Interviewer: The target is 7,8-dihydroneopterin aldolase from an Oscillospiraceae bacterium: MEECETMTSDRIIIKGLEIFAHHGVLPEEKRDGQYFYLDIELSVDLSAASVSDELGDTINYDEVCRIAGEVMTASVYDLIEKAAGEVCTALLKAFPTVEQVDLTLRKPSAPVCRKVDYAAVRLVRGRI

The starting nanobody, numbered sequentially, is: QVQLAESGGGLVQPGGSLRLSCSASGGDAPIYIVGWYRQAPGKQRELVASIIASGSDYTNYADSVKGRFTISRDNVEKRVYLEMNNLKPEDTAVYYCNAYTSAGDYWGQGTQVTVSS

A model of the two together, with the target as the first chain:
Amino acid sequence: MEECETMTSDRIIIKGLEIFAHHGVLPEEKRDGQYFYLDIELSVDLSAASVSDELGDTINYDEVCRIAGEVMTASVYDLIEKAAGEVCTALLKAFPTVEQVDLTLRKPSAPVCRKVDYAAVRLVRGRI
Amino acid sequence: QVQLAESGGGLVQPGGSLRLSCSASGGDAPIYIVGWYRQAPGKQRELVASIIASGSDYTNYADSVKGRFTISRDNVEKRVYLEMNNLKPEDTAVYYCNAYTSAGDYWGQGTQVTVSS
Repeated sequence: MEECETMTSDRIIIKGLEIFAHHGVLPEEKRDGQYFYLDIELSVDLSAASVSDELGDTINYDEVCRIAGEVMTASVYDLIEKAAGEVCTALLKAFPTVEQVDLTLRKPSAPVCRKVDYAAVRLVRGRI
Repeated sequence: QVQLAESGGGLVQPGGSLRLSCSASGGDAPIYIVGWYRQAPGKQRELVASIIASGSDYTNYADSVKGRFTISRDNVEKRVYLEMNNLKPEDTAVYYCNAYTSAGDYWGQGTQVTVSS
């Protein structure tokens, strides 16, 4: 019986990446914009980089922030689910060694009927 | 709609070199990532190399091509290149250009690369 491959437990973590964008269904959201926050965890084997001290053996987290920000601001979506999905897709395409993206997109100014700290979606996406 | 066109494929002997080119036309959507993929008969399409097209020129390579292949881009000509050196029979495949953009995910038609004596 062959052993099942397992996903690494190593993570690159980015918490609270602030991005001004215009996602929302309401006309004033699309016009005025608001701040969104990304929490990103990338499952990636860091064993080589942890020994070599070579940037080429890991994921440059500045590049993660750069492409996440570009995707979040290049289009306007109605749903934060759609925006989050596009960021996950971009990260998986940009960083081939990433096994899984676990991403939370927070919307503190979500127009809901009661006070909340934020509304958010969390997507977990791996390679097929 | 972004349209991608590949060129530069062909027949080459082992140890030889080829340069693939991918051009994009149509649409003004920002391109986030350009990648070269390949598919040999009976195998799944695999990533060969990719470049973030946003100015950092951050690149990634499959282990099987590191040190032999180089991806680059020319922002003036709106082209992405794959320089393939020291080619081996196992590099034989159809090579596809892929662009992930703000308007969608686009693929070229593919160009055949054959490495044979």

Designer: Every structure and outcome here is a computed prediction, not a measurement.

Interviewer: What does Y100F+S102A do?

Designer: It ranks far higher and becomes the current lead. In CDR3, Tyr100 hydrogen-bonds to the target's Glu86. Phe100 lacks the hydroxyl for that but still packs against Glu86, Thr89, Ala90 and Lys93, so the ring seems to be what matters. Binder position 102 only skims the target before and after. Elsewhere, the binder's Ser50 gains a hydrogen bond to the target's Ala94 backbone, and framework Leu47 reaches Lys93. Neither replacement can take the credit alone.

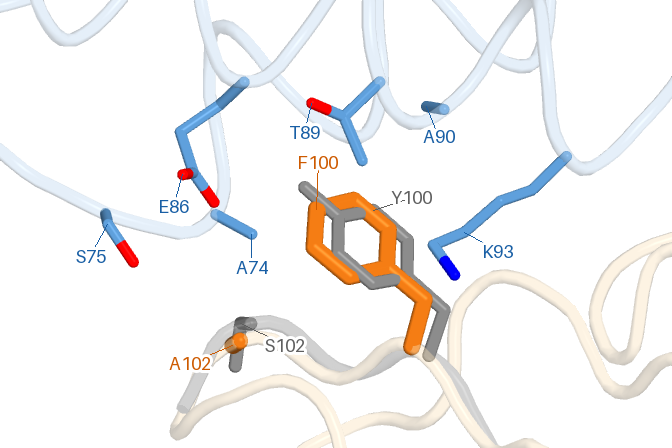
Y100F+S102A near target Ser75, Glu86, Thr89, Ala90 and Lys93, with old side chains gray, new ones orange and target residues blue. These views use one predicted model apiece and draw its polar contacts as dashes; some don't hold up in repeat predictions, and the text doesn't count them.

Interviewer: And Y58W+F100H?

Designer: A large predicted loss, with no reliable pose. Tyr58, in CDR2, rests against the target's Asn60, Glu63 and Phe95. Tryptophan may be too bulky there, or histidine too polar to replace Phe100.

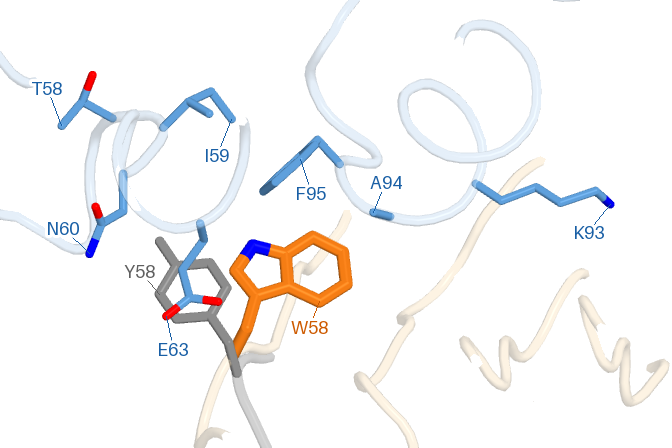
Y58W overlaid on the lead's pose, near target Asn60, Glu63 and Phe95.

Interviewer: How does S50I+D105Y fare?

Designer: It ranks much lower, and its placement is uncertain. Isoleucine cannot make the side-chain hydrogen bond from CDR2's Ser50 to the target's Ala94 backbone. Tyrosine lacks the charge behind the salt bridge from CDR3's Asp105 to the target's Lys93. Either could be responsible.

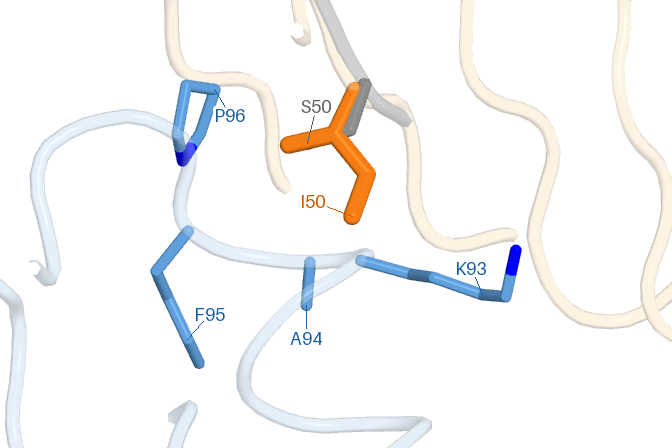
S50I overlaid on the lead's pose, near target Lys93, Ala94 and Phe95.

Interviewer: What about Y58Q?

Designer: The predicted loss is large. Glutamine keeps contact with the target's Glu63 but leaves its Asn60 and Phe95. The binder's Ile52 picks up Phe95, while Ser50 and Leu47 give up their recent gains. Tyrosine's broad ring probably helps seat this part of the binder.

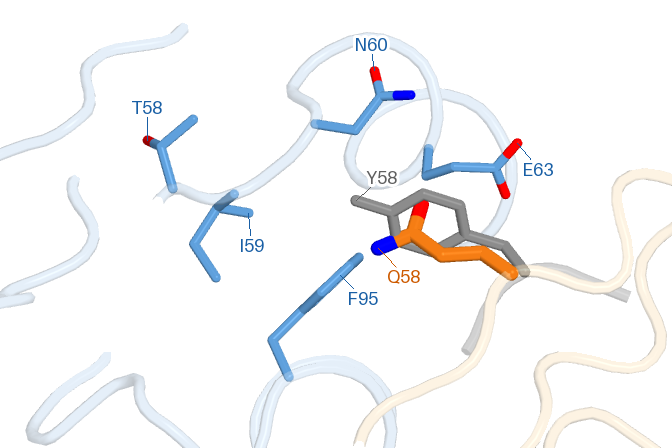
Y58Q near target Asn60, Glu63 and Phe95.

Interviewer: Next is I31R+Y58K.

Designer: That ranks far lower, without a dependable pose. Ile31, in CDR1, has no consistent target contact to lose. Lysine at 58 could in principle pair with the target's Glu63, but it removes the ring, which may cost more. The arginine's share is unknown.

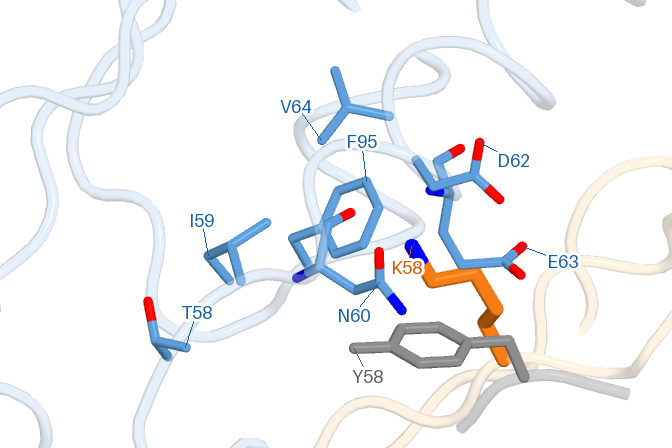
Y58K overlaid on the lead's pose, near target Asn60, Glu63 and Phe95.

Interviewer: What happens with I33V+G55E?

Designer: A large predicted loss. In CDR1, the shorter Val33 keeps the target's Lys93 and Ala94 but no longer reaches Ile67 or Ala90. CDR2 position 55 has no lasting contact as either residue. The binder's Ile52 gains Phe95, and its framework Lys66 loses a hydrogen bond to the target's Gly56 backbone. This round cannot separate the two replacements.

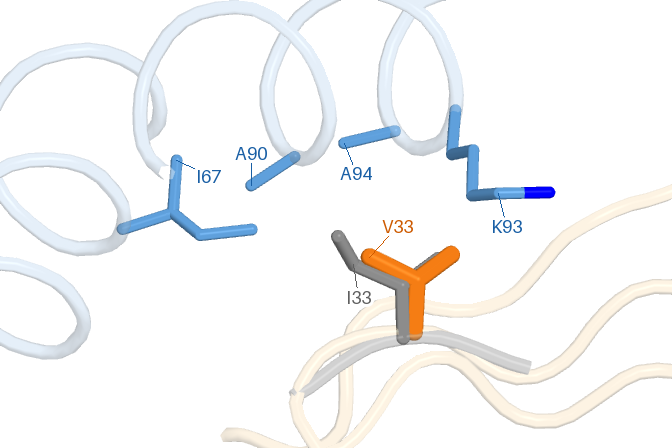
I33V near target Ile67, Ala90, Lys93 and Ala94.

Interviewer: And N98Y+F100E?

Designer: It ranks much lower, and no convincing pose emerges. Both sit in CDR3. Tyrosine puts a bulky ring where Asn98 hydrogen-bonds to the target's Lys93. Glutamate replaces Phe100's packing surface with a negative charge near the target's Glu86, which may repel it.

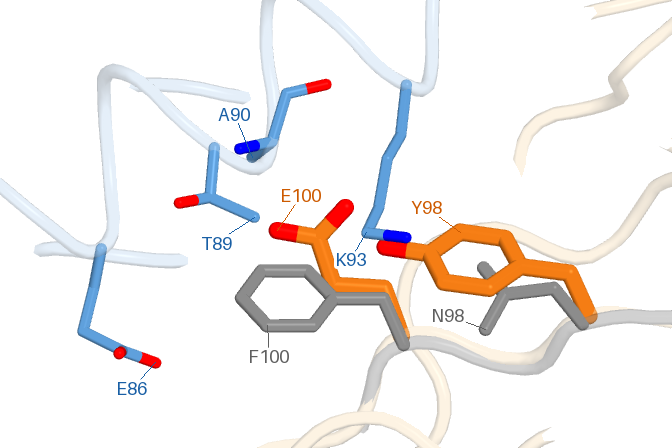
N98Y+F100E overlaid on the lead's pose, near target Glu86, Thr89, Ala90 and Lys93.

Interviewer: Where does I31Y+A102Y land?

Designer: Far lower, with its pose unresolved. The binder's Ile31 makes no regular contact and Ala102 just grazes the target's Ser75, so the old contacts explain little. Large rings might crowd the interface edge or reshape the loops.

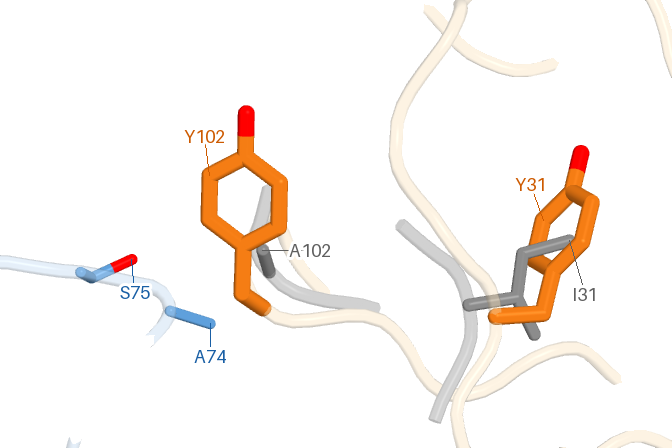
I31Y+A102Y with target Ala74 and Ser75.

Interviewer: What does D105N do?

Designer: It brings a large predicted loss and leaves the pose uncertain. Asparagine is nearly aspartate's size but neutral, which suggests that the charge pairing with the target's Lys93 is what counts.

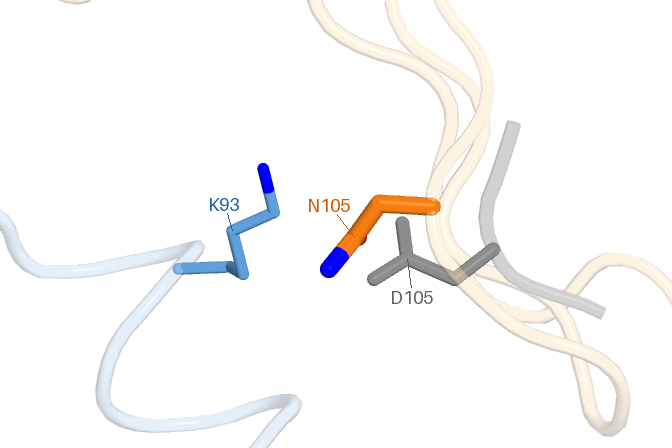
D105N near target Lys93.

Interviewer: And I33V by itself?

Designer: A large predicted gain, so it joins Y100F+S102A in the current lead. Valine again keeps the target's Lys93 and Ala94 while leaving Ile67 and Ala90, and the binder's Ile52 gains Phe95. A smaller side chain may let the neighbouring CDR2 settle better. This time the binder's Lys66 keeps its hydrogen bond. The comparison points to G55E for the earlier loss, perhaps because that loop needs glycine's flexibility or because the nearby target surface is acidic.

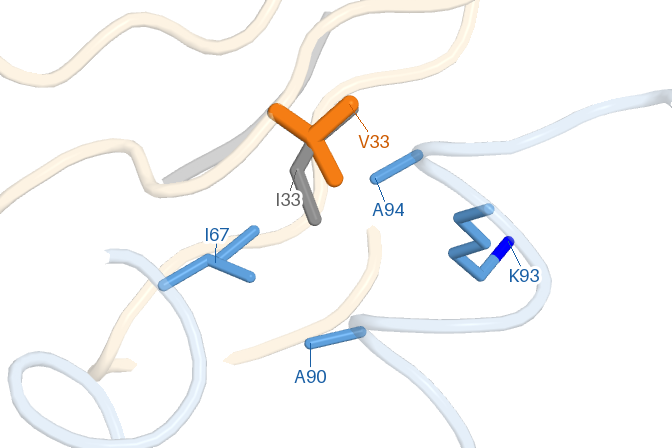
I33V near target Ile67, Ala90, Lys93 and Ala94.

Interviewer: How does D105Y do alone?

Designer: It ranks far lower, with no trustworthy pose. An aromatic ring could lie along the target's Lys93, but that apparently cannot substitute for the salt bridge.

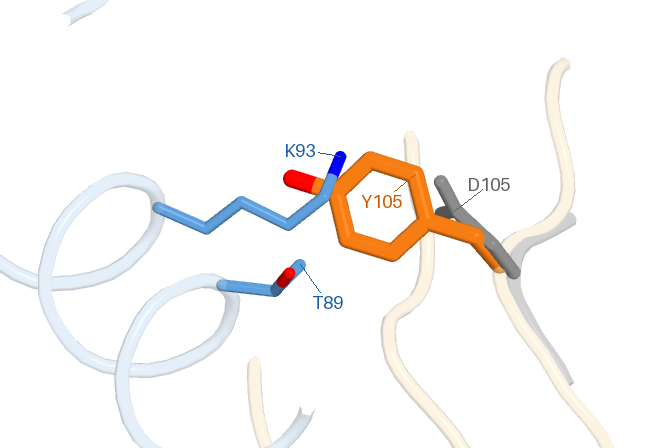
D105Y overlaid on the lead's pose, near target Thr89 and Lys93.

Interviewer: And D105G?

Designer: Another large predicted loss, again without a settled pose. Glycine adds no bulk, so crowding cannot be the shared explanation. Asparagine, tyrosine and glycine all lack the negative charge that meets the target's Lys93.

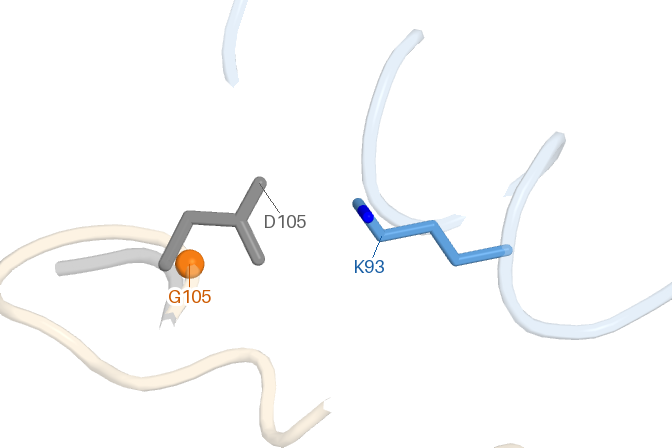
D105G overlaid on the lead's pose, near target Lys93.

Interviewer: What about P30A?

Designer: It ranks about level, and the current lead stays. Pro30, in CDR1, only brushes the target's Glu70, and alanine makes no persistent contact. Neither that touch nor proline's rigidity seems important.

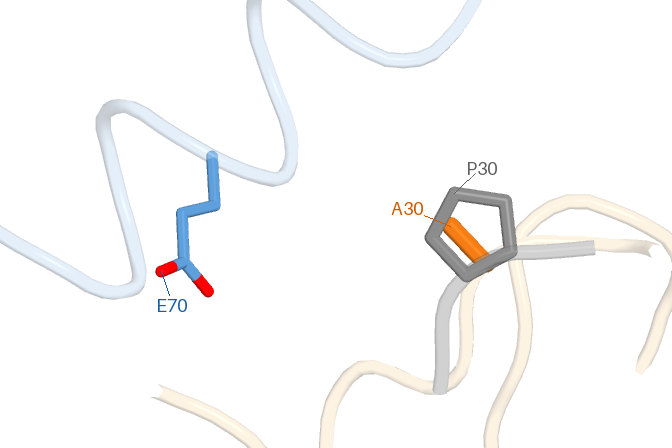
P30A with target Glu70.

Interviewer: What comes of F100H alone?

Designer: A large predicted loss. Phe100 lies against the target's Thr89, Ala90 and Lys93, whereas histidine holds no stable contact. This stretch of helix offers methyl groups and lysine's hydrocarbon stem, which probably suit a six-membered carbon ring better than a smaller, polar one.

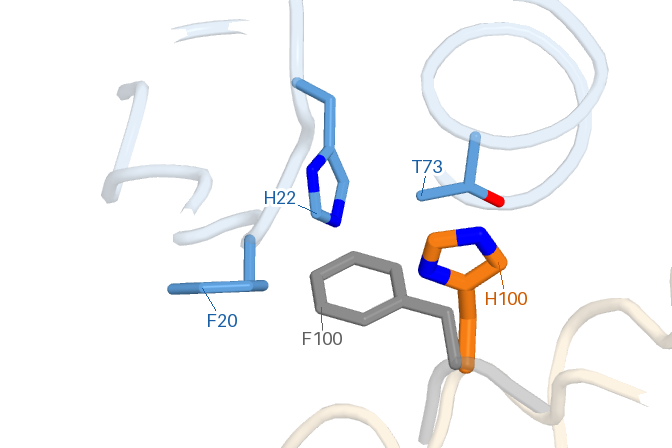
F100H, with the old binder overlaid on the new pose, and target Phe20, His22 and Thr73.

Interviewer: And I52D+D105Y?

Designer: It ranks much lower and cannot be placed reliably. Ile52 sits against the target's nonpolar Ile67, Ala94 and Phe95, where burying a charge should be costly. But D105Y causes a large loss alone, so the effect of I52D remains unknown.

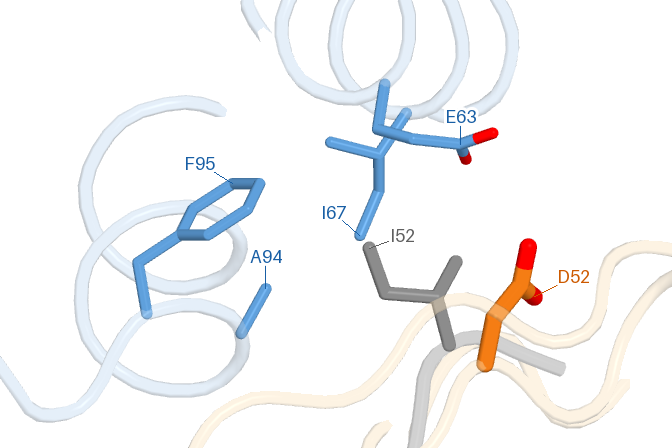
I52D overlaid on the lead's pose, near target Glu63, Ile67, Ala94 and Phe95.

Interviewer: How about S56Y?

Designer: The result is a large predicted loss. Ser56, in CDR2, hydrogen-bonds to the target's Glu63, while tyrosine merely leans on it. The binder's Ser54 takes over that bond, but Ser50 loses its own to the Ala94 backbone, Tyr32 leaves the target's Ala74, and Leu47 leaves Lys93. Such scattered changes suggest that the ring shifts the whole binder.

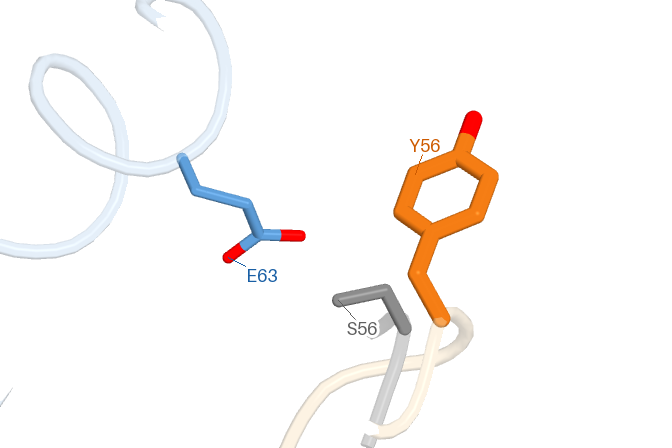
S56Y, with the old binder overlaid on the new pose, near target Glu63.

Interviewer: What does V33Y+Y58L give?

Designer: It ranks far lower, with no clear pose. Tyrosine may overfill the space beside the target's Lys93 and Ala94, where valine already outranks isoleucine. Leucine also removes the flat ring lying against the target's Asn60 and Glu63, so the blame cannot be assigned.

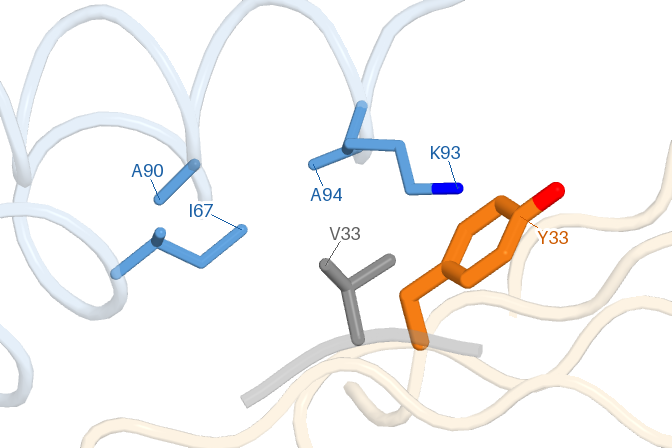
V33Y near target Ile67, Ala90, Lys93 and Ala94.

Interviewer: And S56A+Y58K?

Designer: A large predicted loss. Without serine's hydroxyl, Ala56 loses its hold on the target's Glu63. Lys58 touches Glu63 without forming a salt bridge and gives up the target's Asn60. Either change could weaken the fit.

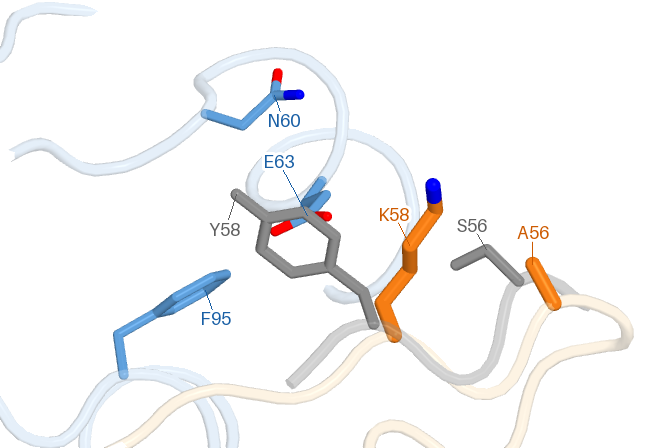
S56A+Y58K near target Asn60, Glu63 and Phe95.

Interviewer: Which design is best overall?

Designer: The one carrying I33V+Y100F+S102A, which ranks far higher than the start and has a confidently predicted interface: QVQLAESGGGLVQPGGSLRLSCSASGGDAPIYVVGWYRQAPGKQRELVASIIASGSDYTNYADSVKGRFTISRDNVEKRVYLEMNNLKPEDTAVYYCNAFTAAGDYWGQGTQVTVSS

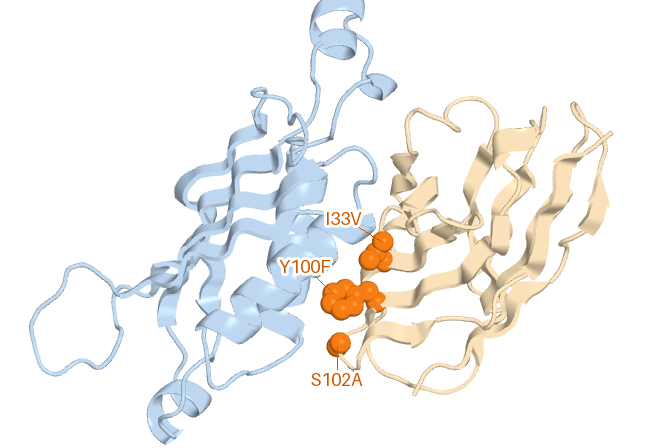
The final complex, with the target pale blue, the binder pale orange and side chains that differ from the start as orange spheres.

Interviewer: So what does this target want from a binder?

Designer: The predictions favor a binder organized around the target's Lys93. It takes a negative charge from Asp105, a hydrogen bond from Asn98, and packing from Val33, Leu47 and Phe100. A carbon ring at 100 suits the adjoining Thr89 and Ala90, and a compact nonpolar side chain suits 33.

Around the target's Glu63, they favor the small hydrogen-bond donor Ser56 and the ring of Tyr58. The binder's Ile52 covers the nonpolar patch at Ile67, Ala94 and Phe95, Ser50 bonds to the Ala94 backbone, and Tyr32 lies against Glu70, Val71 and Ala74. Positions 32, 47, 50, 52 and 98 are never changed alone, so their roles rest mainly on modelled contacts.

The predictions argue against losing the charge at 105, and against histidine at 100, tyrosine at 56, glutamine at 58 and, in the pairing tried, glutamate at 55. Every variant without Tyr58 ranks far lower, while position 30 tolerates alanine.